# Strand and helix contacts in a minibinder against a cyanobacterial glycosyltransferase

The target is a glycosyltransferase from Cyanophyceae, possibly a single domain of it. Its site poses a twofold chemical problem: a β-strand offers backbone groups that need hydrogen-bonding partners, while beside it lies a nonpolar surface bordered by charged residues. The binder is a 66-residue miniprotein. All structures and binding outcomes here are computed predictions, with no experimental measurement behind them.

Target sequence: MTHFAILAPAAIGHLNPMSVLGRELQRRGHQVTFFGVPDVEVKLRNSGLDFWSIGETEFPLGSLEEYYKQLGQLNGIAGVKFTVNWLQTSTKMLFNQAPNALRLAGIEAILVDQVTLGGGTIAEFLNLPFITICNALLINREAGVPPYFTGWDY

Starting binder: GLRKRTLKLIFTGPEERVAKFRDDVLAVGKGYMEAQKPPDEPVETLRYYDGSDLVVIYSFMEEVPN

This is the structural model for those sequences.
């Protein structure tokens, strides 16, 4: 039995595949905990995974909806800049908060979505083995939503 | 033409620790691909050491219609 963490972006196209993999690991006798922002907790718990909240100050409940609302009002370069700033904040939050959370939870290995910036670096800092998960078929179908946050729900 | 759908699992860590869970993670990856469409068996595509850490990549490939 291994206690796995999942690190993945807060987007349905990444959350759904990662939760399926996590659920199957649970069925094989492993413990699986998703580490994420408040807005995704209900979805991950409904998928059957344990959940550990991080980034509550930077990404309080409701912040993901507000992000998509603001992004949908932007065009071109302004939209790109907004997305880059969001990613920078998210990555800083992970580096600042994930190591302590992972250590306190007793994590033994990390499932890292390939687009989770810094996930492998965090695992190496903690001296934990990790599995990078690269799923090559993602499709963006939602207007005003960046590709990073969309996927399998199409 | 056909397009390829892939799942790559890249295991990184000390070989002894990776070995504890590798087979279970591969089995889960296989089951995930079979739920979409039956895939071939995973293929080890790359293996090397980064210091004392083993890095190994397993790829599941599936052809999908255009």
């Amino acid at each position: 039995m291994t206690h796995f963490a999942i690190l993945a972006p807060a987007a349905i196209g990444h959350l759904n595949p990662m939760s399926v993999l996590g659920r199957e690991l649970q069925r094989r006798g492993h413990q699986v905990t998703f580490f994420g922002v408040p807005d995704v907790e209900v979805k991950l718990r409904n998928s059957g995974l344990d959940f550990w909240s991080i980034g509550e100050t930077e990404f309080p409940l409701g912040s993901l909806e507000e992000y998509y609302k603001q992004l949908g009002q932007l065009n071109g370069i302004a939209g790109v800049k907004f997305t880059v700033n969001w990613l920078q904040t998210s990555t800083k939050m992970l580096f600042n908060q994930a190591p302590n959370a992972l250590r306190l939870a007793g994590i033994e290995a990390i499932l890292v979505d390939q687009v989770t910036l810094g996930g492998g670096t965090i695992a190496e800092f903690l001296n934990l083995p990790f599995i990078t998960i690269c799923n090559a078929l993602l499709i963006n179908r939602e207007a005003g939503v960046p590709p990073y946050f969309t996927g399998w729900d199409y | 033409g056909l397009r390829k759908r892939t799942l790559k699992l890249i295991f990184t860590g000390p070989e002894e620790r990776v070995a504890k869970f590798r087979d279970d993670v591969l089995a889960v990856g296989k089951g995930y691909m079979e739920a979409q469409k039956p895939p071939d068996e995973p293929v080890e595509t790359l293996r090397y050491y980064d210091g004392s850490d083993l890095v190994v990549i397993y790829s599941f490939m599936e052809e999908v219609p255009n």

In the starting model, the binder's first strand pairs with the target's Phe130–Ala136 strand through backbone hydrogen bonds from Thr6, Lys8, Ile10 and Thr12. The binder's first helix lies alongside, presenting Arg17, Phe21, Asp24, Val25, Val28 and Tyr32. Each candidate carries substitutions in the binder and is compared with the working design, the best obtained up to that point.

## The pairing strand and its surroundings

Variant Arg5→Lys/Lys8→Arg/Phe11→Ala/Tyr32→Glu, assessed against the target, shows a large predicted loss in affinity. No reliable bound arrangement emerges. Binder Phe11 originally rests against target Ile131, and binder Tyr32 covers target Pro17, Val20 and Leu21 while hydrogen bonding to Asn135. Removing both rings and bringing a carboxylate to a nonpolar patch could be costly, although no single substitution can be blamed.

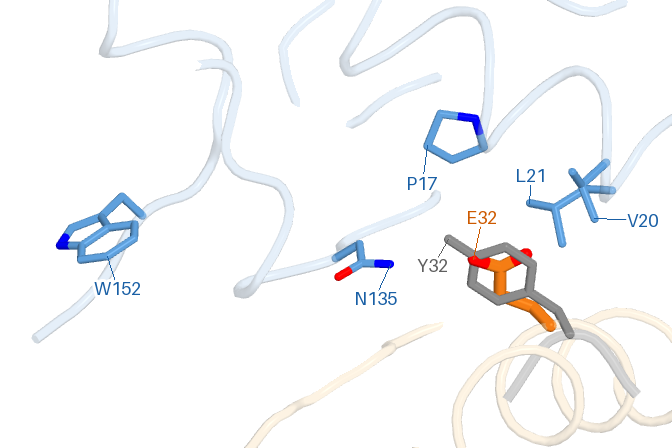
Tyr32→Glu near target Pro17, Val20, Leu21 and Asn135, with the old side chain gray, the new one orange and target residues blue. Throughout, dashed lines are the polar contacts of just the one model drawn; the discussion ignores those that don't recur across predictions.

The Arg5→Asn/Leu7→Trp candidate appears to have about the same computed affinity as the working design. Binder Trp7 keeps leucine's contact with target Asn135 and extends to Leu21 and Ile133, while Asn5 only grazes target Ala136. Binder Lys20 gains a salt bridge to target Glu108, but binder Tyr32 loses its hydrogen bond to target Asn135. The larger ring fits without net benefit, and neither substitution is kept.

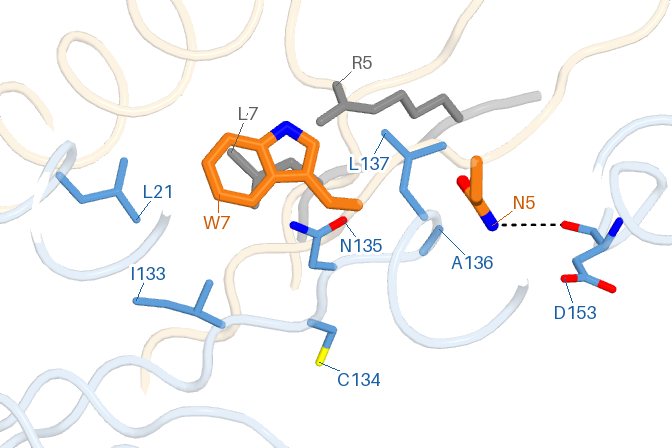
Leu7→Trp and Arg5→Asn beside target Leu21, Ile133, Asn135 and Ala136.

With Phe11→Met, predicted binding stays level. Methionine takes over the ring's contact with target Ile131, suggesting that this strand position does not require aromaticity. Nearby, binder Ile10 gains target Cys134 and binder Leu9 loses target Ile133. Phe11 remains in the working design.

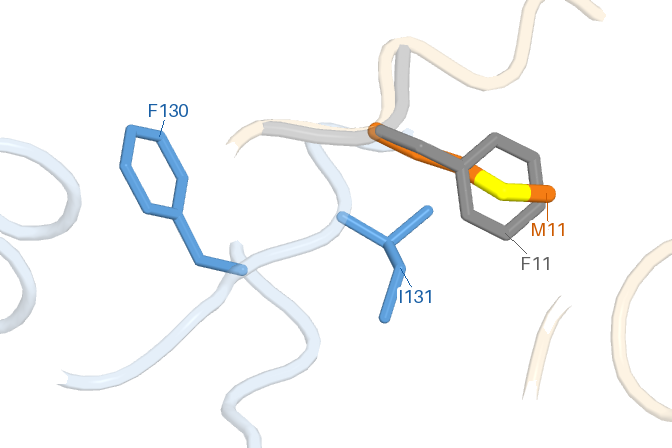
Phe11→Met beside target Phe130 and Ile131.

## The helix face

Variant Ala27→Lys gives essentially no change in predicted affinity. Alanine scarcely reaches target Arg28, whereas lysine lies against it and brings like charges together. Binder Asp24 also loses its salt bridge to that arginine and its packing against target His30. These apparently unfavorable changes are tolerated, so the salt bridge may be dispensable. Lys27 is not adopted.

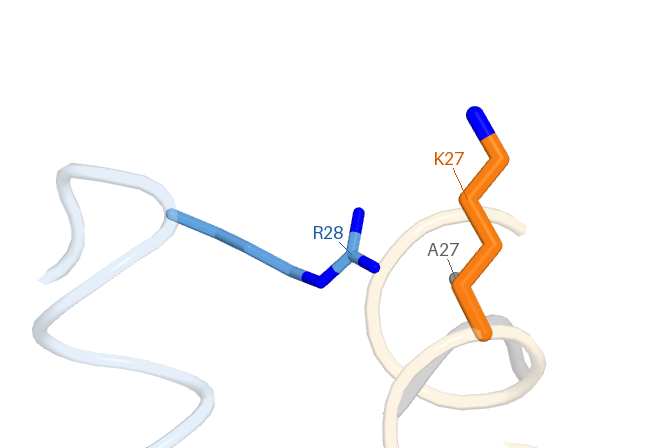
Ala27→Lys beside target Arg28.

For Val28→Arg/Tyr32→Asn, the computed affinity is far lower than that of the working design. The model cannot settle on a binding mode. Binder Val28 normally sits against Leu21, Glu24 and Leu25 of a target helix, one turn of the binder helix from Tyr32. Making both residues polar plausibly disrupts a continuous nonpolar contact, and the candidate is set aside.

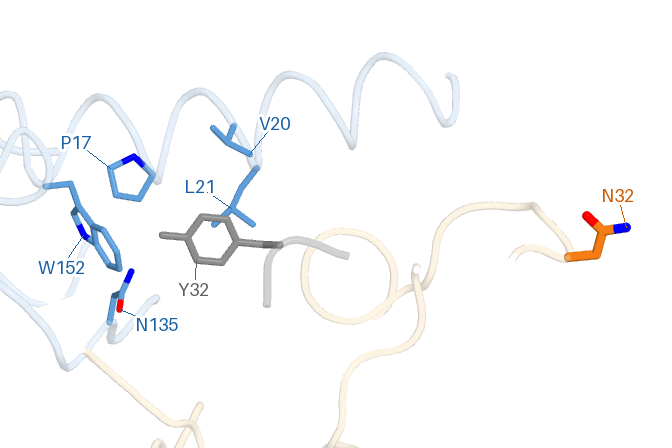
Tyr32→Asn, overlaid on the earlier design's pose, near target Pro17, Val20, Leu21 and Asn135.

Given Val25→Lys, predicted binding drops sharply. Binder Val25 contacts target Phe4 in a hydrophobic part of the site, and with lysine there the complex has no dependable placement. This substitution acts alone, so the loss belongs to position 25. The likely cause is a long, charged side chain forced into a space where it must shed water without gaining a countercharge.

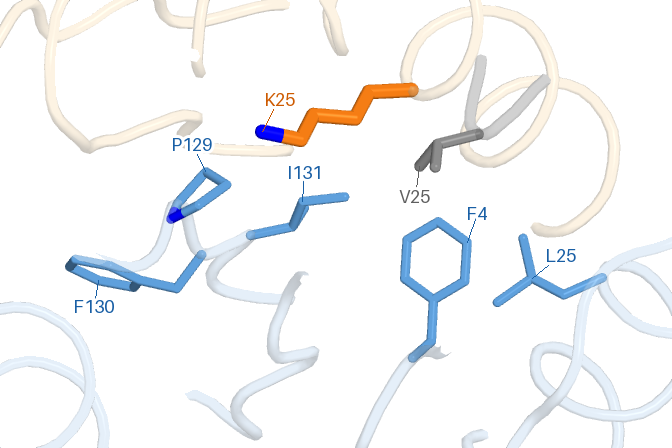
Val25→Lys among target Phe4, Leu25 and Ile131.

Variant Lys8→Trp/Ala27→Gln/Tyr32→Ile/Gln36→Phe shows a large loss in modelled affinity. Its position on the target is unresolved. In the working design, binder Lys8 pairs with and lies against target Cys134, Ala27 is marginal, and Gln36 makes no lasting contact. A bulky indole on the strand or the loss of Tyr32's reach might be responsible, but the effects cannot be separated.

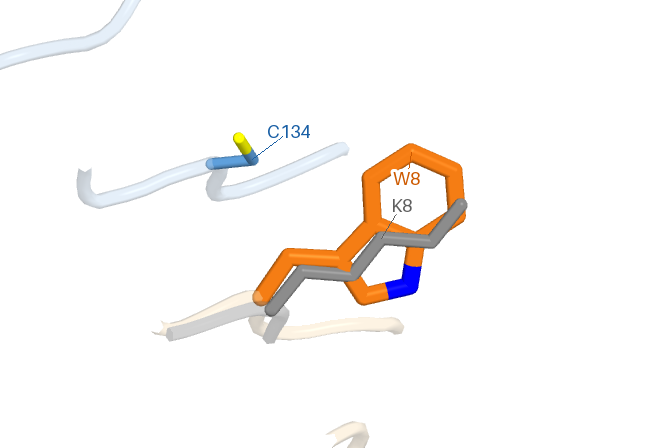
Lys8→Trp, overlaid on the earlier design's pose, beside target Cys134.

## The strand's side chains and the helix's borders

The Arg5→Asn/Leu9→Ile candidate seems to match the working design in predicted affinity. Binder position 5 stays clear of the target. Leu9 spans target Ile131 and Ile133, whereas the β-branched isoleucine retains only Ile133, and binder Gln36 picks up target Leu137. This modest reshaping of a nonpolar contact is tolerated but not carried forward.

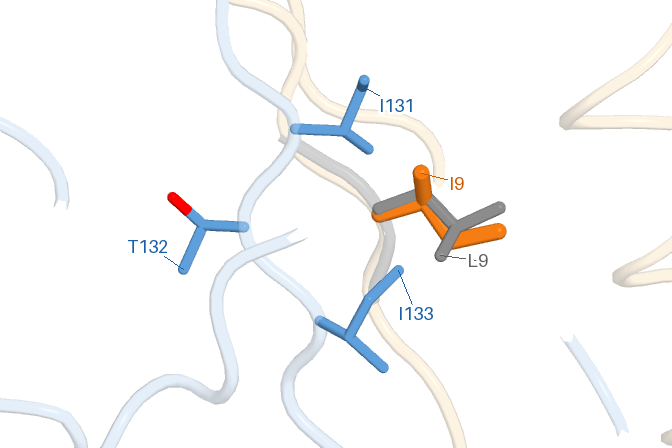
Leu9→Ile beside target Ile131, Thr132 and Ile133.

With Asp24→Arg, computed binding falls. Binder Asp24 forms a salt bridge with target Arg28 and a hydrogen bond with His30; arginine gives up both and bonds to target Thr2 instead. Binder Phe21 also trades target Ile131 for Thr2. Since the Ala27→Lys candidate loses the salt bridge without penalty, the cost here may come from the lost histidine bond, the reversed charge or the repacking. Asp24 stays.

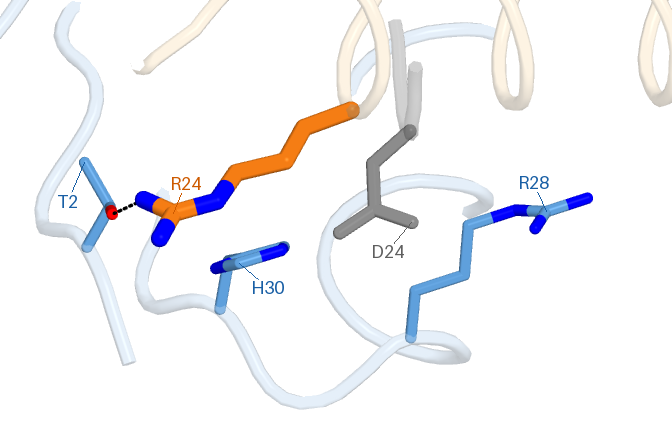
Asp24→Arg near target Thr2, Arg28 and His30.

Variant Ile10→Val/Gly13→Asn/Val28→Asp/Gln36→Thr gives a predicted loss in affinity. Binder Val10 keeps the backbone bond to target Thr132 but loses the side-chain contact, Asn13 brushes target Glu124, and Thr36 remains free. Binder Asp28 abandons the target helix, perhaps repelled by its Glu24. The binder shifts: its Leu7 reaches target Pro17 and Leu21, while its Tyr32 leaves target Pro17 and Val20. Weakened helix packing is a reasonable, though unisolated, explanation.

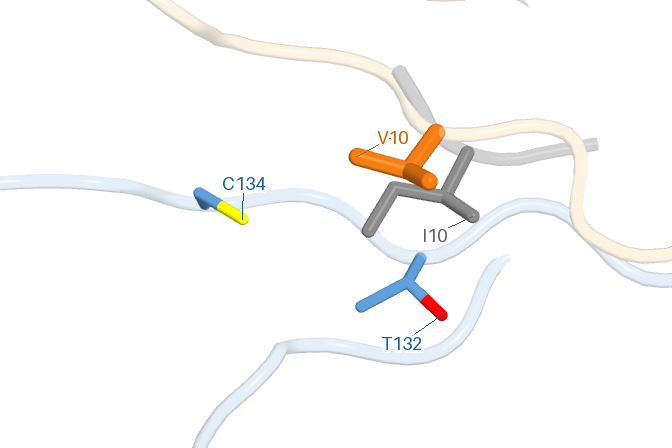
Ile10→Val beside target Thr132 and Cys134.

For Val28→Arg/Gln36→Gly, the modelled affinity is much lower. No credible docked structure is obtained. Binder Gln36 has no persistent target contact, which casts suspicion on Arg28, a bulky cation replacing the valine that fits against target Leu21 and Leu25. Glycine could also destabilize the binder helix. The starting sequence remains the working design.

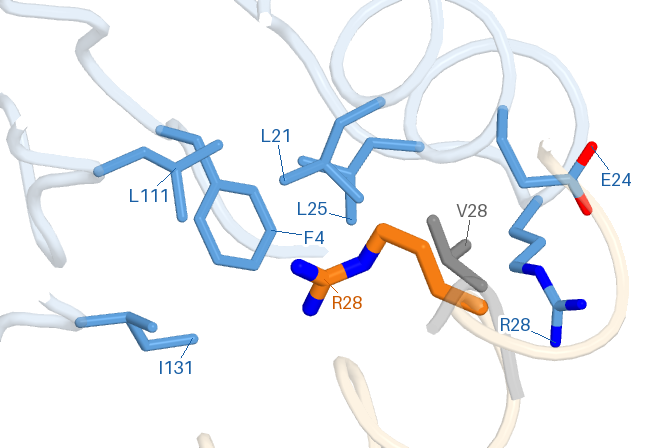
Val28→Arg near target Leu21, Glu24, Leu25 and Arg28.

## Around target Ile133 and Pro17

Given Leu9→Tyr/Tyr32→Arg, predicted binding rises substantially. Binder Tyr9 preserves the contacts with target Ile131 and Ile133, and Ile10 gains target Cys134. Binder Arg32 only skims target Pro17, Ile133 and Asn135, giving up tyrosine's broader coverage. These contacts do not explain the gain, though they show that a ring at position 32 is not obligatory. This candidate becomes the working design.

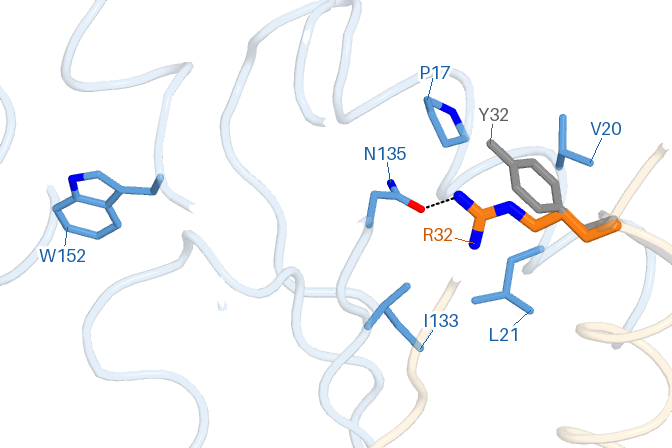
Tyr32→Arg near target Pro17, Val20, Leu21, Ile133 and Asn135.

Variant Val28→Ile/Arg32→Ala shows a loss in computed affinity. Binder Ile28 keeps valine's partners and adds target Arg28, while Ala32 makes only glancing contact with target Val20. The binder moves, and its Arg17 loses a hydrogen bond to the backbone of target Glu108. Extra bulk at 28 or too little at 32 could unseat the helix. Neither substitution is kept.

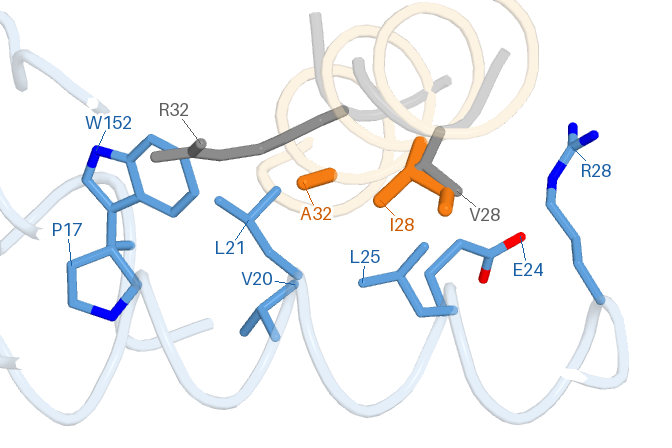
Val28→Ile and Arg32→Ala against target Pro17, Val20, Leu21, Glu24, Leu25 and Arg28.

The Thr12→Arg/Gly29→Ala/Arg32→Tyr/Tyr58→Phe candidate appears to have higher predicted affinity than the working design. Restored binder Tyr32 covers target Pro17 and Val20, and Arg12 maintains threonine's backbone bond and packing with target Phe130. Ala29 and Phe58 make no sustained target contact, although alanine may stabilize the helix relative to glycine. Binder Ile10 loses its side-chain contacts, and Arg17 its bond to target Glu108. Credit cannot be divided, and all four substitutions go forward.

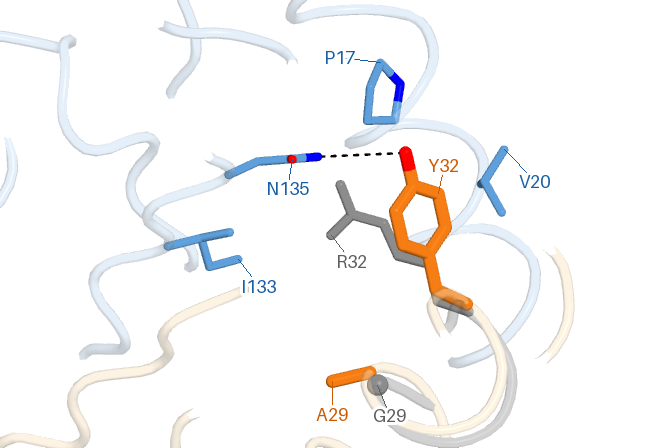
Arg32→Tyr and Gly29→Ala near target Pro17, Val20, Ile133 and Asn135.

With Tyr9→Leu, modelled binding rises. Leucine touches the same target residues, Ile131 and Ile133, while target Leu21 passes from binder Val28 to binder Tyr32. The smaller aliphatic side chain may let strand and helix settle together more comfortably, at least with tyrosine at 32. Leu9 joins the working design, so both substitutions of the Leu9→Tyr/Tyr32→Arg candidate are now reversed.

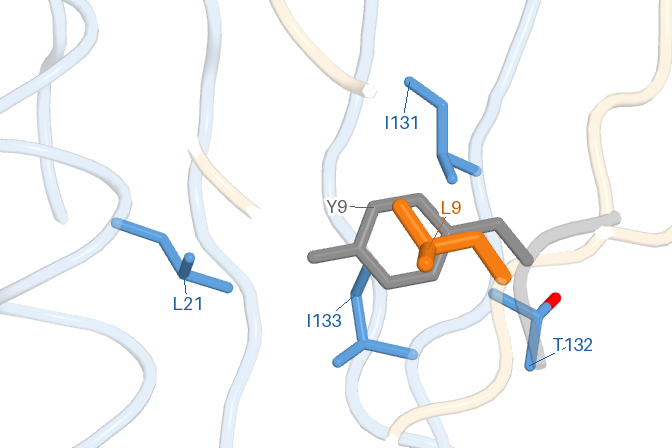
Tyr9→Leu among target Leu21, Ile131, Thr132 and Ile133.

## The middle of the helix and the ends of the strand

Variant Val28→Asn/Ala29→Asp/Met61→Glu/Glu62→Arg gives a large predicted loss in affinity. The model finds no trustworthy complex. Binder Val28 lies against target Glu24 and Leu25 in the working design, and Ala29 just reaches target Leu21, so polar replacements probably suit this surface poorly. Binder positions 61 and 62 lack regular target contacts but could affect the fold.

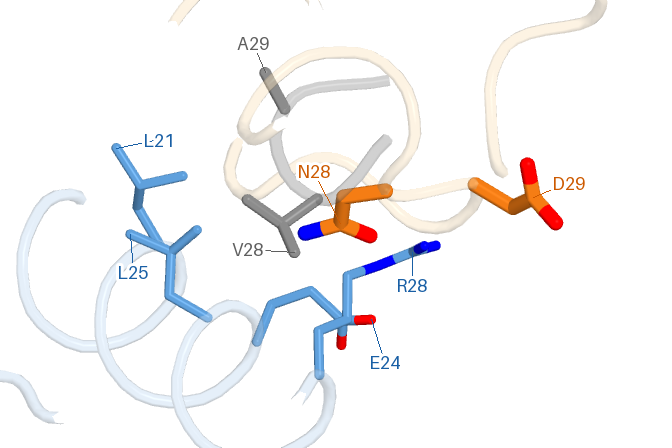
Val28→Asn and Ala29→Asp near target Leu21, Glu24, Leu25 and Arg28.

For Thr6→Ser/Arg12→Asn/Asp24→Glu/Val25→Leu, the computed affinity is lower than that of the working design. Binder Ser6 and Asn12 preserve the strand pairing, Asn12 adds a hydrogen bond to target Thr132, and Glu24 reproduces aspartate's interactions. Binder Leu25, however, leaves target Phe4 for target Leu25, Leu111 and Ile131, and binder Val28 rearranges. Crowding at position 25 is possible, but so is weaker strand propensity at 6 and 12. The candidate is not adopted.

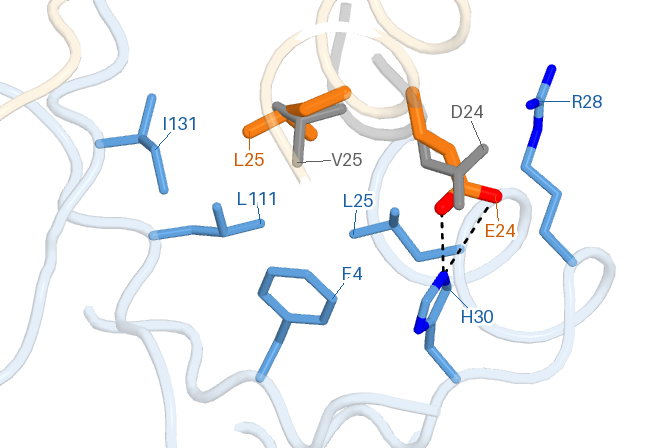
Asp24→Glu and Val25→Leu near target Phe4, Leu25, Arg28, His30, Leu111 and Ile131.

Given Lys4→Leu/Phe11→Thr, predicted binding holds about level. Unlike the lysine, binder Leu4 engages target Leu138, extending the strand pairing with a backbone hydrogen bond and a nonpolar contact. Binder Thr11 still meets target Ile131, which binder Val25 now also touches. The extension may offset the lost ring, or both may matter little. The working design is unchanged.

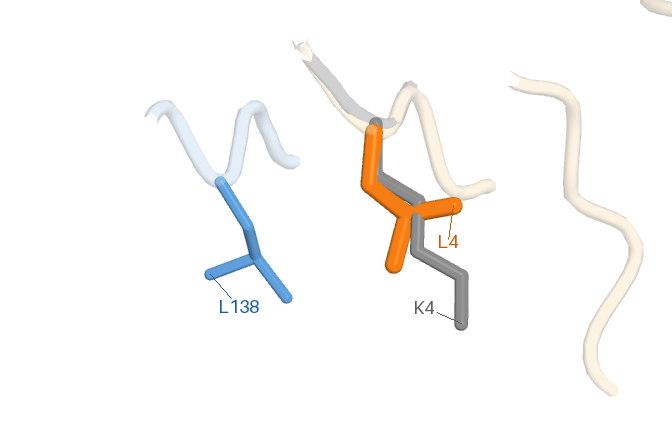
Lys4→Leu beside target Leu138.

Variant Lys8→Arg/Arg12→Asp shows no appreciable change in predicted affinity. Binder Arg8 retains target Cys134 and adds a hydrogen bond to Gln114. Binder Asp12 brings a like charge close to target Glu124 but keeps the backbone bond and packing with Phe130. Unless the two effects cancel, strand pairing seems to matter more here than side-chain charge. Neither substitution is retained.

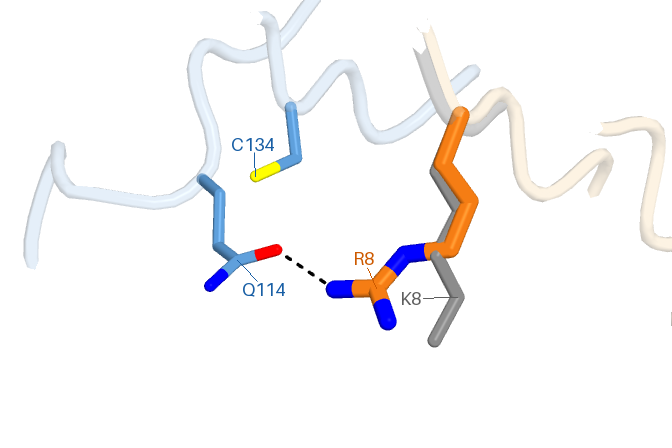
Lys8→Arg beside target Gln114 and Cys134.

## The complete interface

The best design overall is the one produced by Tyr9→Leu. Its modelled interface is confident, and it is predicted to bind far better than the start.

Final binder: GLRKRTLKLIFRGPEERVAKFRDDVLAVAKGYMEAQKPPDEPVETLRYYDGSDLVVIFSFMEEVPN

It differs from the start only by Thr12→Arg/Gly29→Ala/Tyr58→Phe. None of these is tested alone, and the largely unchanged contacts do not account for the size of the gain.

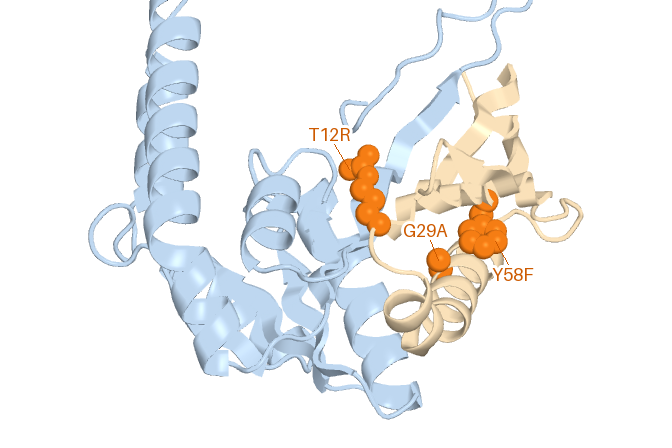
The final complex, with the target pale blue, the binder pale orange and side chains that differ from the start shown as orange spheres.

The predictions favor a binder strand that pairs through positions 6, 8, 10 and 12 with target Ala136, Cys134, Thr132 and Phe130. Its side chains have some latitude, with methionine or threonine tolerated at 11. At position 9, leucine is preferred to tyrosine against target Ile131 and Ile133 in the final background.

On the binder helix, the predictions favor compact nonpolar residues at 25 and 28, with valine in the best design at both. An aspartate at 24 suits target Arg28 and His30. Tyrosine at 32 covers target Pro17, Val20 and Leu21, although arginine there is viable alongside Tyr9. Binder Phe21, against target Phe4, Pro129 and Ile131, and binder Arg17, bonded to the backbone of target Asn127, complete the interface but are never varied.

The clearest substitutions to avoid are lysine at 25 and arginine at 24. Polar or charged residues at 28 also accompany predicted losses every time, though always with other changes. Added contacts alone do not ensure a predicted gain, and the models favor keeping the helix's nonpolar face intact beside the paired strand.